# Mutational analysis of a nanobody designed against PaREP2b

The target was PaREP2b, a protein from Thermoproteaceae; the sequence used may represent a single domain. The site was a largely helical surface that mixed hydrophobic and charged side chains. The binder was a 122-residue nanobody (VHH), numbered sequentially rather than by an antibody scheme. All structures and binding outcomes were computed, and none was measured.

Target sequence: MRPPVKAVWTSRRKTPDGYYVVVLGLYAKEALGVEAKPAGRFYIYKTKSWQEVLRLINKARELGLDVRT

Starting design: QVQLQESGGGLVQPGGSLRLSCSASGSISNIHLWGWYRQALGKQRELVANITSSGLAKYIDSVKGRFTISRDNAKNMVYLQMNSLKPEDTAVYFCNAQVLRGRGPVDTPDYWGQGTQVTVSS

Predicted structure:
Amino acid sequence: MRPPVKAVWTSRRKTPDGYYVVVLGLYAKEALGVEAKPAGRFYIYKTKSWQEVLRLINKARELGLDVRT
Amino acid sequence: QVQLQESGGGLVQPGGSLRLSCSASGSISNIHLWGWYRQALGKQRELVANITSSGLAKYIDSVKGRFTISRDNAKNMVYLQMNSLKPEDTAVYFCNAQVLRGRGPVDTPDYWGQGTQVTVSS
Repeated sequence: MRPPVKAVWTSRRKTPDGYYVVVLGLYAKEALGVEAKPAGRFYIYKTKSWQEVLRLINKARELGLDVRT
Repeated sequence: QVQLQESGGGLVQPGGSLRLSCSASGSISNIHLWGWYRQALGKQRELVANITSSGLAKYIDSVKGRFTISRDNAKNMVYLQMNSLKPEDTAVYFCNAQVLRGRGPVDTPDYWGQGTQVTVSS
């Protein structure tokens, strides 16, 4: 499965070390202004705060990005 | 403080073209996202197009192929070239700028222009 470049993918699951993960296409990473690490053709943003993930999701929806949770 | 000023609106016949411009002034150093939005009478404001600092653009389906967003980073300007205009494009068009100000991505402030009227009449 290949997320589109405008994709924002996340879930409520944490990594074993306590991070929420947000997977971003290139457009989404740039439009949201996040500092994210490349992972193949996508970008990974991590945070320990679910509140930050929710804020990112809300902003992404305002920008018309393709949000999948 | 950042101030945005739109220009280039007006009255045009269907099928015509207009080019909107928006300039940013004030204490602005770092616009990571420009956008054009529009609001028709009695409707909610809607996104038309966004463009990132590296020039990646996104458009709503109803304007794809007809509108082109572009930016000039050196001049802090954004443009919207509107071709093949239709009466349904009639609206007040607003520019929007998002400036990185804090460390977190969700803390970026939005700035809005006052709007410029575009009227496409038969």

In the starting model, the binder's CDR1 lay against target Ala31, Gly33 and Leu63. CDR2 covered target Lys6, Leu26 and Tyr27 and hydrogen-bonded to Glu30, while CDR3 formed salt bridges with target Arg55 and Lys59. Each mutation was made in the binder, on the best design so far, and compared with that design.

## 1. V106L

The predicted effect of V106L on binding was negligible. In CDR3, Val106 had rested against target Arg55 and Leu56, whereas the longer leucine touched only Arg55. The salt bridge from binder Asp110 to target Lys59 also disappeared. The added bulk brought no evident advantage, and the starting design was retained.

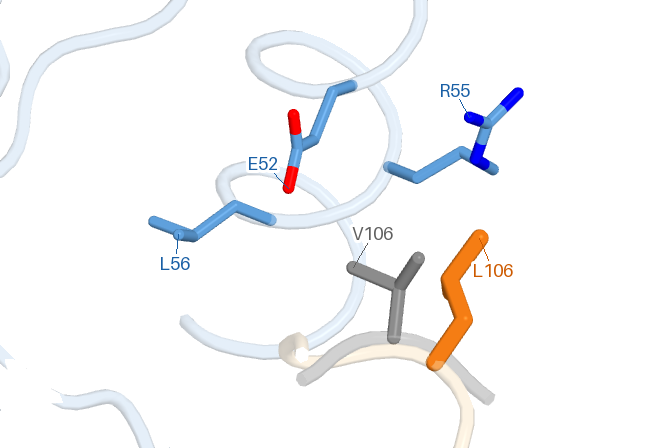
V106L near target Glu52, Arg55 and Leu56, with the old side chain in gray, the new one in orange and target residues in blue. Only one of the repeated predictions is pictured each time, with dashes for its possible hydrogen bonds; only those that persist from model to model count as bonds in the text.

## 2. D110R

The D110R variant showed neither gain nor loss in predicted binding and was set aside. Reversing this CDR3 charge replaced a salt bridge to target Lys59 with one to target Glu62, and binder Lys58 lost contact with target Gly64. The exchange of ionic partners was probably about even.

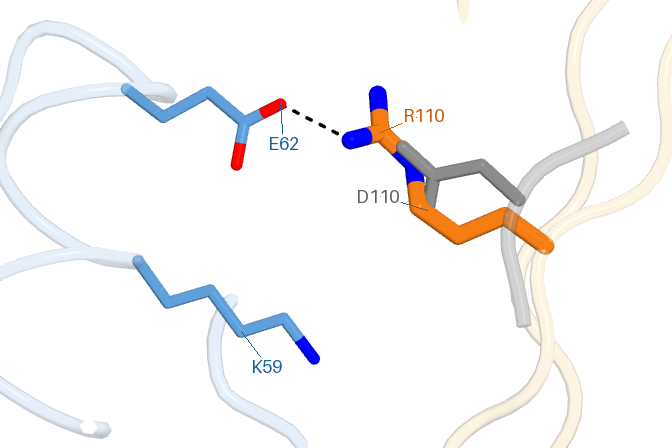
D110R with target Lys59 and Glu62.

## 3. N50L/S54P/L100P

Predicted affinity decreased after N50L/S54P/L100P, and the starting design stood. In CDR2, Asn50 had grazed target Tyr27 and Leu63, and Ser54 had hydrogen-bonded to target Glu30; in CDR3, Leu100 had brushed target Gly33. The variant could not be placed reliably on the target. Proline removes the serine hydroxyl and constrains loop backbones, but no individual mutation could be blamed.

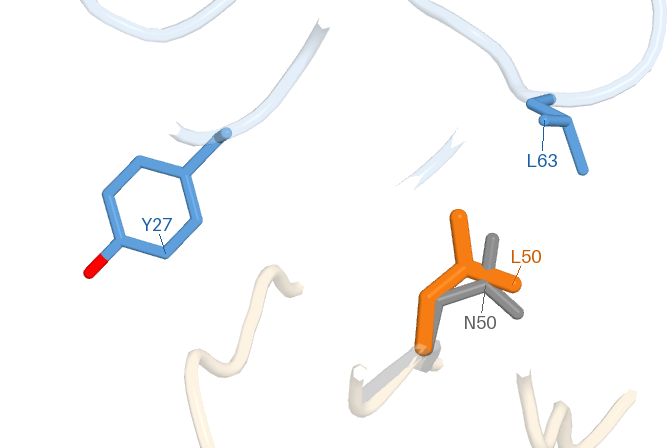
N50L with target Tyr27 and Leu63.

## 4. K58D

K58D had a favorable predicted effect on binding and was carried forward. In CDR2, Lys58 had lain against target Lys6, Tyr27 and Gly64, placing two positive side chains together. Aspartate gave up Gly64, kept the other contacts and formed a salt bridge with Lys6. Supplying a complementary charge was the likely source of the gain.

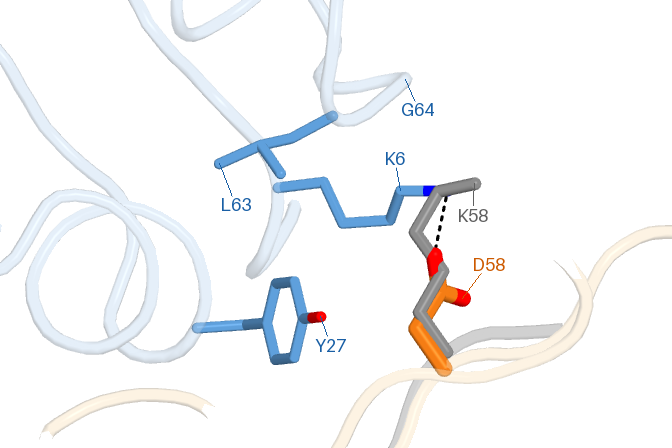
K58D with target Lys6, Tyr27, Leu63 and Gly64.

## 5. V106L

The V106L variant, now built on K58D, was predicted to bind better and was kept. In this background Val106 had no persistent target contact, whereas leucine reached target Arg55. Binder Thr108 also gained a hydrogen bond to target Lys59. The contrast with design 1 suggested that the extra length helped once valine no longer reached the target.

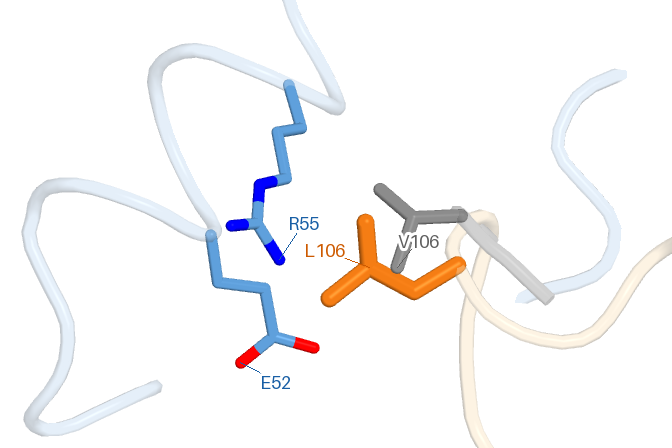
V106L with target Glu52 and Arg55.

## 6. L56V/A57S/L106R

Relative to the best design so far, predicted affinity fell sharply after L56V/A57S/L106R, which was discarded. Binder Leu56 had covered target Leu26 and Tyr27, binder Ala57 had skimmed Tyr27, and binder Leu106 had leaned on target Arg55. No reliable binding arrangement emerged for the variant. A shorter side chain at 56 or a positive charge near Arg55 could have contributed, but this design did not separate the effects.

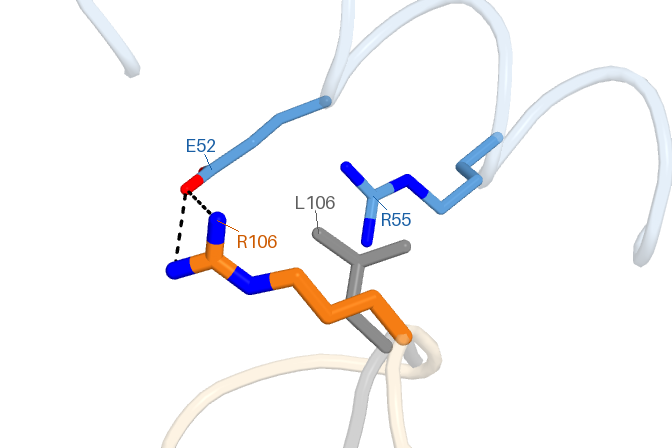
L106R with target Glu52 and Arg55.

## 7. D58M

The computed effect of D58M on binding was strongly unfavorable, so Asp58 stayed. Methionine still touched target Lys6 and Tyr27 but, being neutral, could not form the salt bridge. Binder His32, Thr52 and Thr108 also lost contacts with target Gly33, Ala31 and Lys59, respectively. The ion pair may therefore have helped position the wider interface.

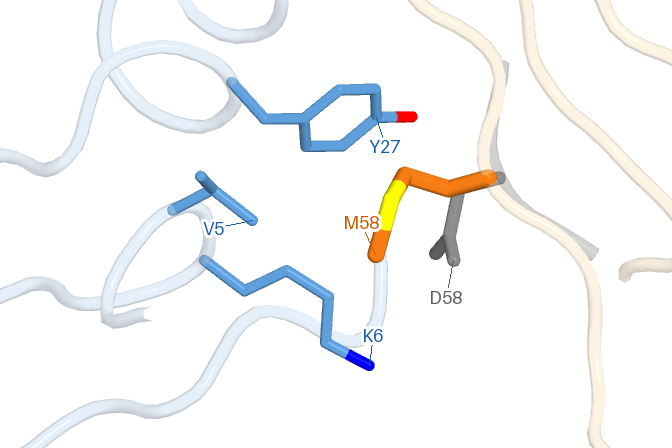
D58M with target Val5, Lys6 and Tyr27.

## 8. Q98R

The Q98R variant was expected to bind more tightly and became the best design so far. In CDR3, Gln98 had hydrogen-bonded to target Lys59. Arginine instead formed a salt bridge with target Glu62 and lay against target Leu63. Its long aliphatic stem and charged tip appeared to suit this pairing of hydrophobic and acidic neighbors.

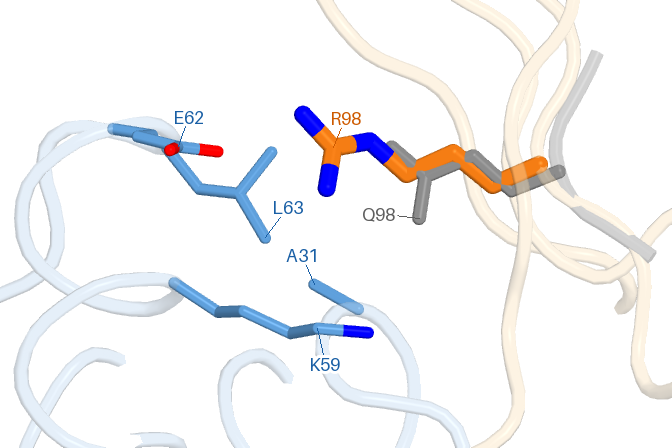
Q98R with target Ala31, Lys59, Glu62 and Leu63.

## 9. D58E

Modelled affinity declined with D58E, which was not adopted. Glutamate preserved the negative charge and the contacts with target Lys6 and Tyr27, but not the salt bridge. Binder Thr52 also parted from target Ala31, and binder Arg98 from target Leu63. The extra methylene probably misplaced the carboxylate, suggesting that length mattered as well as charge.

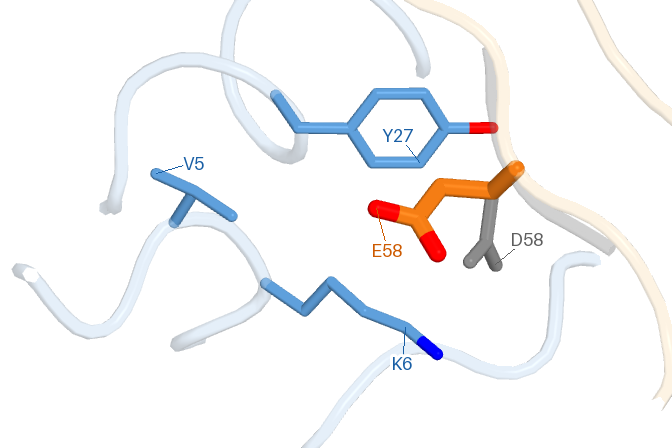
D58E with target Val5, Lys6 and Tyr27.

## 10. D58G

D58G had a large adverse effect on predicted binding and was rejected. Removing the side chain eliminated the salt bridge to target Lys6 and the packing against Lys6 and Tyr27. A new backbone hydrogen bond with target Tyr27 apparently did not compensate.

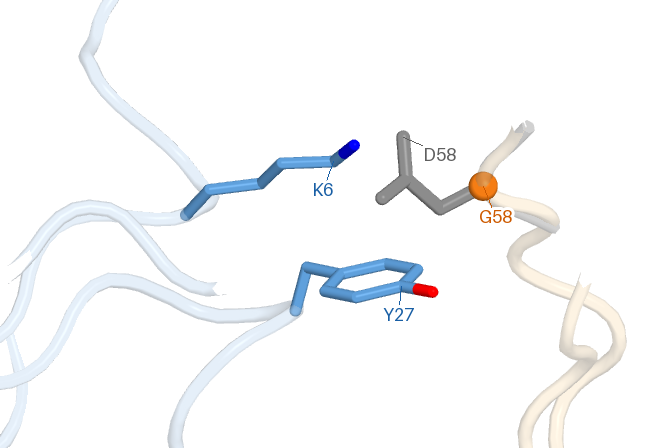
D58G with target Lys6 and Tyr27.

## 11. T52V

The T52V variant was dropped, with weaker predicted binding. Valine resembles threonine in shape and kept this CDR2 position against target Tyr27, Glu30 and Ala31, but it had no hydroxyl to hydrogen-bond to Glu30. Binder Ser54 gained a backbone hydrogen bond with Glu30, while binder Arg98 lost contact with target Leu63. The comparison pointed to a role for the threonine hydroxyl.

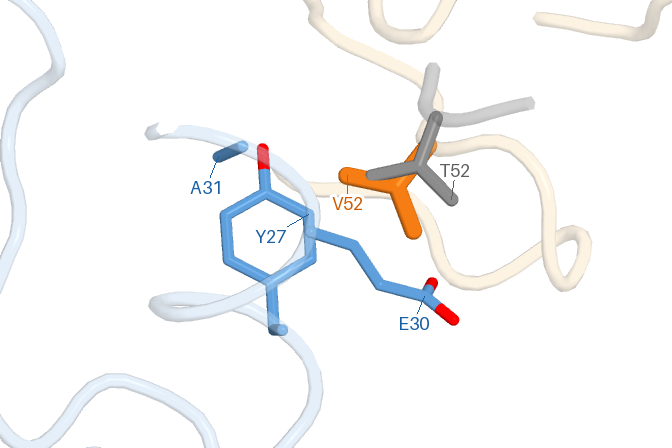
T52V with target Tyr27, Glu30 and Ala31.

## 12. L56V

Predicted affinity dropped steeply with L56V alone, and leucine was retained. Binder Leu56 had spanned target Leu26 and Tyr27, whereas the shorter valine reached only Tyr27. Reduced coverage of this hydrophobic patch was the likely cause. This mutation could have accounted for the result of design 6, although the other mutations there were not thereby shown to be harmless.

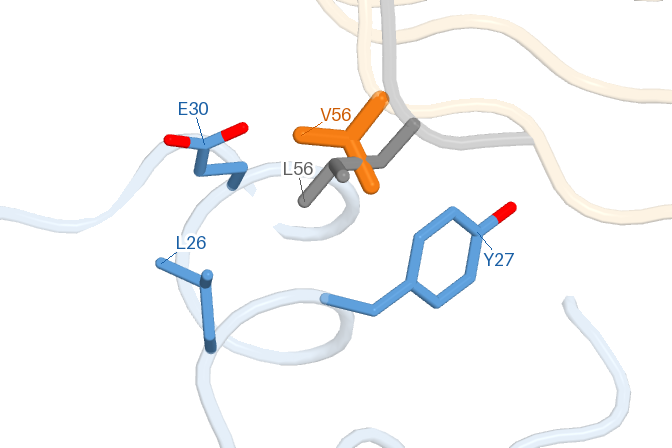
L56V with target Leu26, Tyr27 and Glu30.

## 13. L33V

The modelled effect of L33V on binding was markedly unfavorable, and it was not kept. In CDR1, Leu33 had bridged target Ala31 and Leu63; valine touched Ala31 alone. New hydrogen bonds linked binder Asn50 to the backbone of target Leu63 and, through a backbone atom, binder Thr108 to target Lys59. These apparently could not replace the hydrophobic contact.

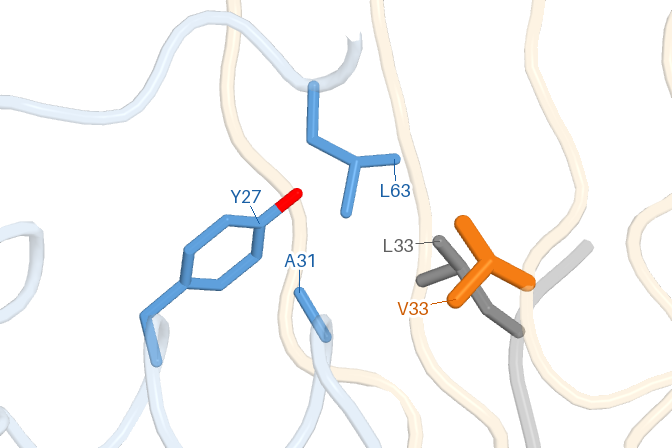
L33V with target Tyr27, Ala31 and Leu63.

## 14. L33F

The L33F variant was predicted to bind much less well and was discarded. Phenylalanine retained target Ala31 and Leu63 and added Tyr27. Binder Ser54 gained a backbone hydrogen bond with target Glu30, and binder Pro105 met target Glu52. However, binder Thr52 left target Ala31, and the salt bridge from binder Arg98 to target Glu62 broke. The bulkier ring may have displaced neighboring parts of the interface.

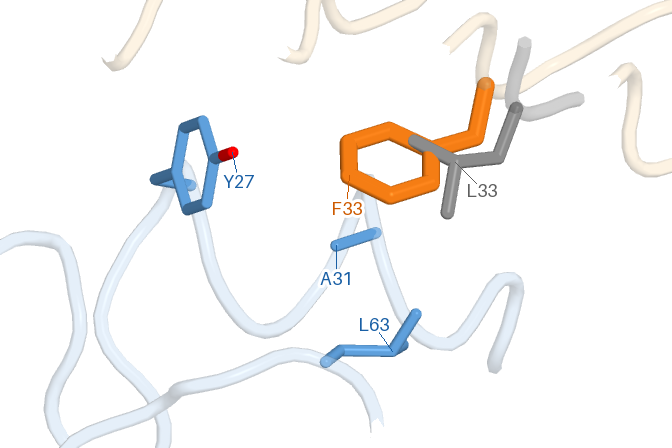
L33F with target Tyr27, Ala31 and Leu63.

## 15. L33G

Against the best design so far, computed affinity decreased greatly with L33G, so Leu33 remained. Glycine made no lasting target contact. Binder Arg98 lost target Glu62 and Leu63, binder Leu100 lost target Gly33, and binder Asp110 came near the like-charged Glu62, although binder Asn50 gained a hydrogen bond to target Tyr27. Together, the substitutions at 33 suggested a space closely matched to leucine.

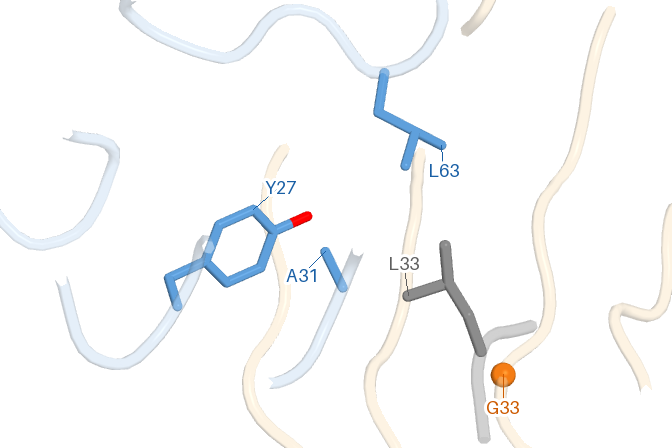
L33G with target Tyr27, Ala31 and Leu63.

## 16. D58R

The predicted effect of D58R was a large loss of binding, and it was rejected. Arginine still contacted target Lys6 and Tyr27, but it forfeited the salt bridge and returned a positive charge beside Lys6. Binder Asn50 gained a hydrogen bond to Tyr27, to no apparent benefit. Of the residues tried at 58, only aspartate formed the ion pair.

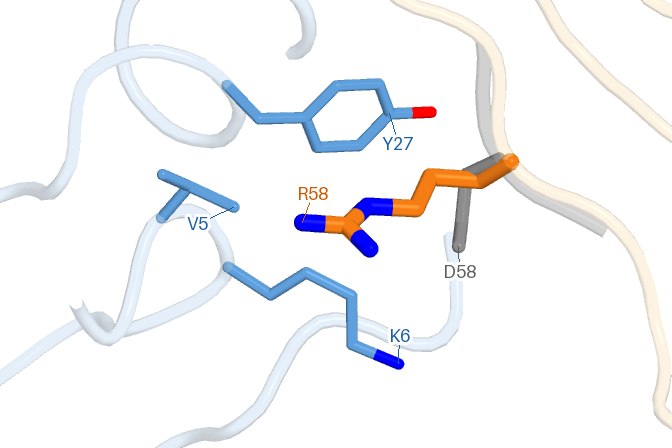
D58R with target Val5, Lys6 and Tyr27.

## 17. N50G

The N50G variant was modelled as a weaker binder and was dropped. Asn50 had only lightly touched target Tyr27 and Leu63, and glycine remained marginally in contact with Tyr27. So small a change in contacts did not clearly explain the result; added flexibility at the base of CDR2 was one possibility.

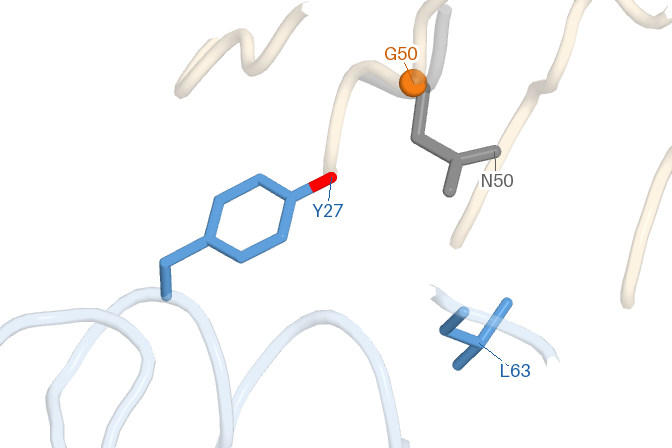
N50G with target Tyr27 and Leu63.

## 18. H32F/A57T/L100K

Predicted affinity increased with H32F/A57T/L100K, and all three mutations were kept. In CDR1, His32 had touched target Gly33 and hydrogen-bonded to the backbone of target Ala31; phenylalanine lost that bond but lay across target Ala31, Leu32 and Gly33. Binder Thr57, like the alanine before it, only skimmed target Tyr27. In CDR3, Lys100 preserved leucine's contact with Gly33 and added a salt bridge to target Glu35. Broader packing and the new ion pair were both plausible contributors, but neither was isolated.

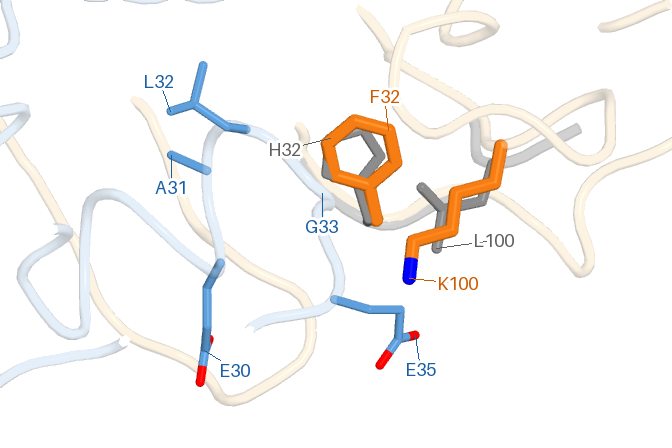
H32F and L100K with target Glu30, Ala31, Leu32, Gly33 and Glu35.

## Final design and requirements of the site

Design 18, carrying H32F/A57T/K58D/Q98R/L100K/V106L, was the best overall. It was predicted to bind far better than the starting design, and its interface was modelled with confidence.

Final sequence: QVQLQESGGGLVQPGGSLRLSCSASGSISNIFLWGWYRQALGKQRELVANITSSGLTDYIDSVKGRFTISRDNAKNMVYLQMNSLKPEDTAVYFCNARVKRGRGPLDTPDYWGQGTQVTVSS

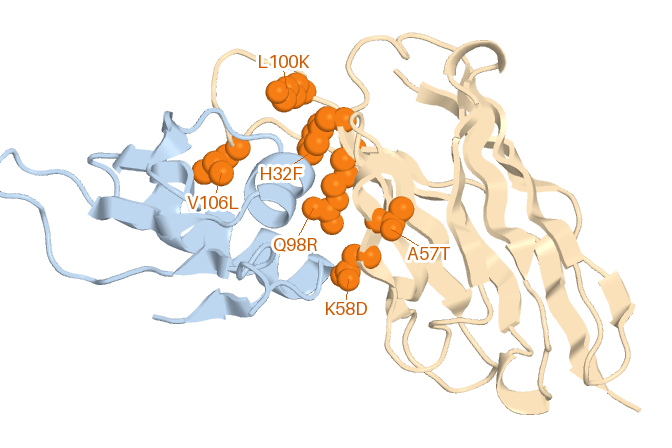
The final complex, with the target in pale blue, the binder in pale orange and side chains that differ from the start as orange spheres.

The predictions favored closely fitted hydrophobic contacts combined with well-placed charges. Binder Leu33 bridged target Ala31 and Leu63, and binder Leu56 covered target Leu26 and Tyr27. Binder Asp58 supplied a short acidic side chain for target Lys6, while the hydroxyl-bearing Thr52 and Ser54 of the binder hydrogen-bonded to target Glu30.

In CDR3, the models favored a long basic residue, Arg98, reaching target Glu62 and Leu63 despite the nearby positive charge of target Lys59. Binder Leu106, which helped only after K58D, finally rested against target Glu52, Arg55 and Leu56. An aromatic residue at binder position 32 and a lysine at 100 suited the surface from target Ala31 to Glu35, although they were supported only as part of a combined change.

The predictions disfavored shrinking or enlarging binder Leu33, shortening binder Leu56, removing the hydroxyl of Thr52 and reducing Asn50 to glycine. At binder position 58, they argued against neutral or basic residues, and even against the longer acid, glutamate.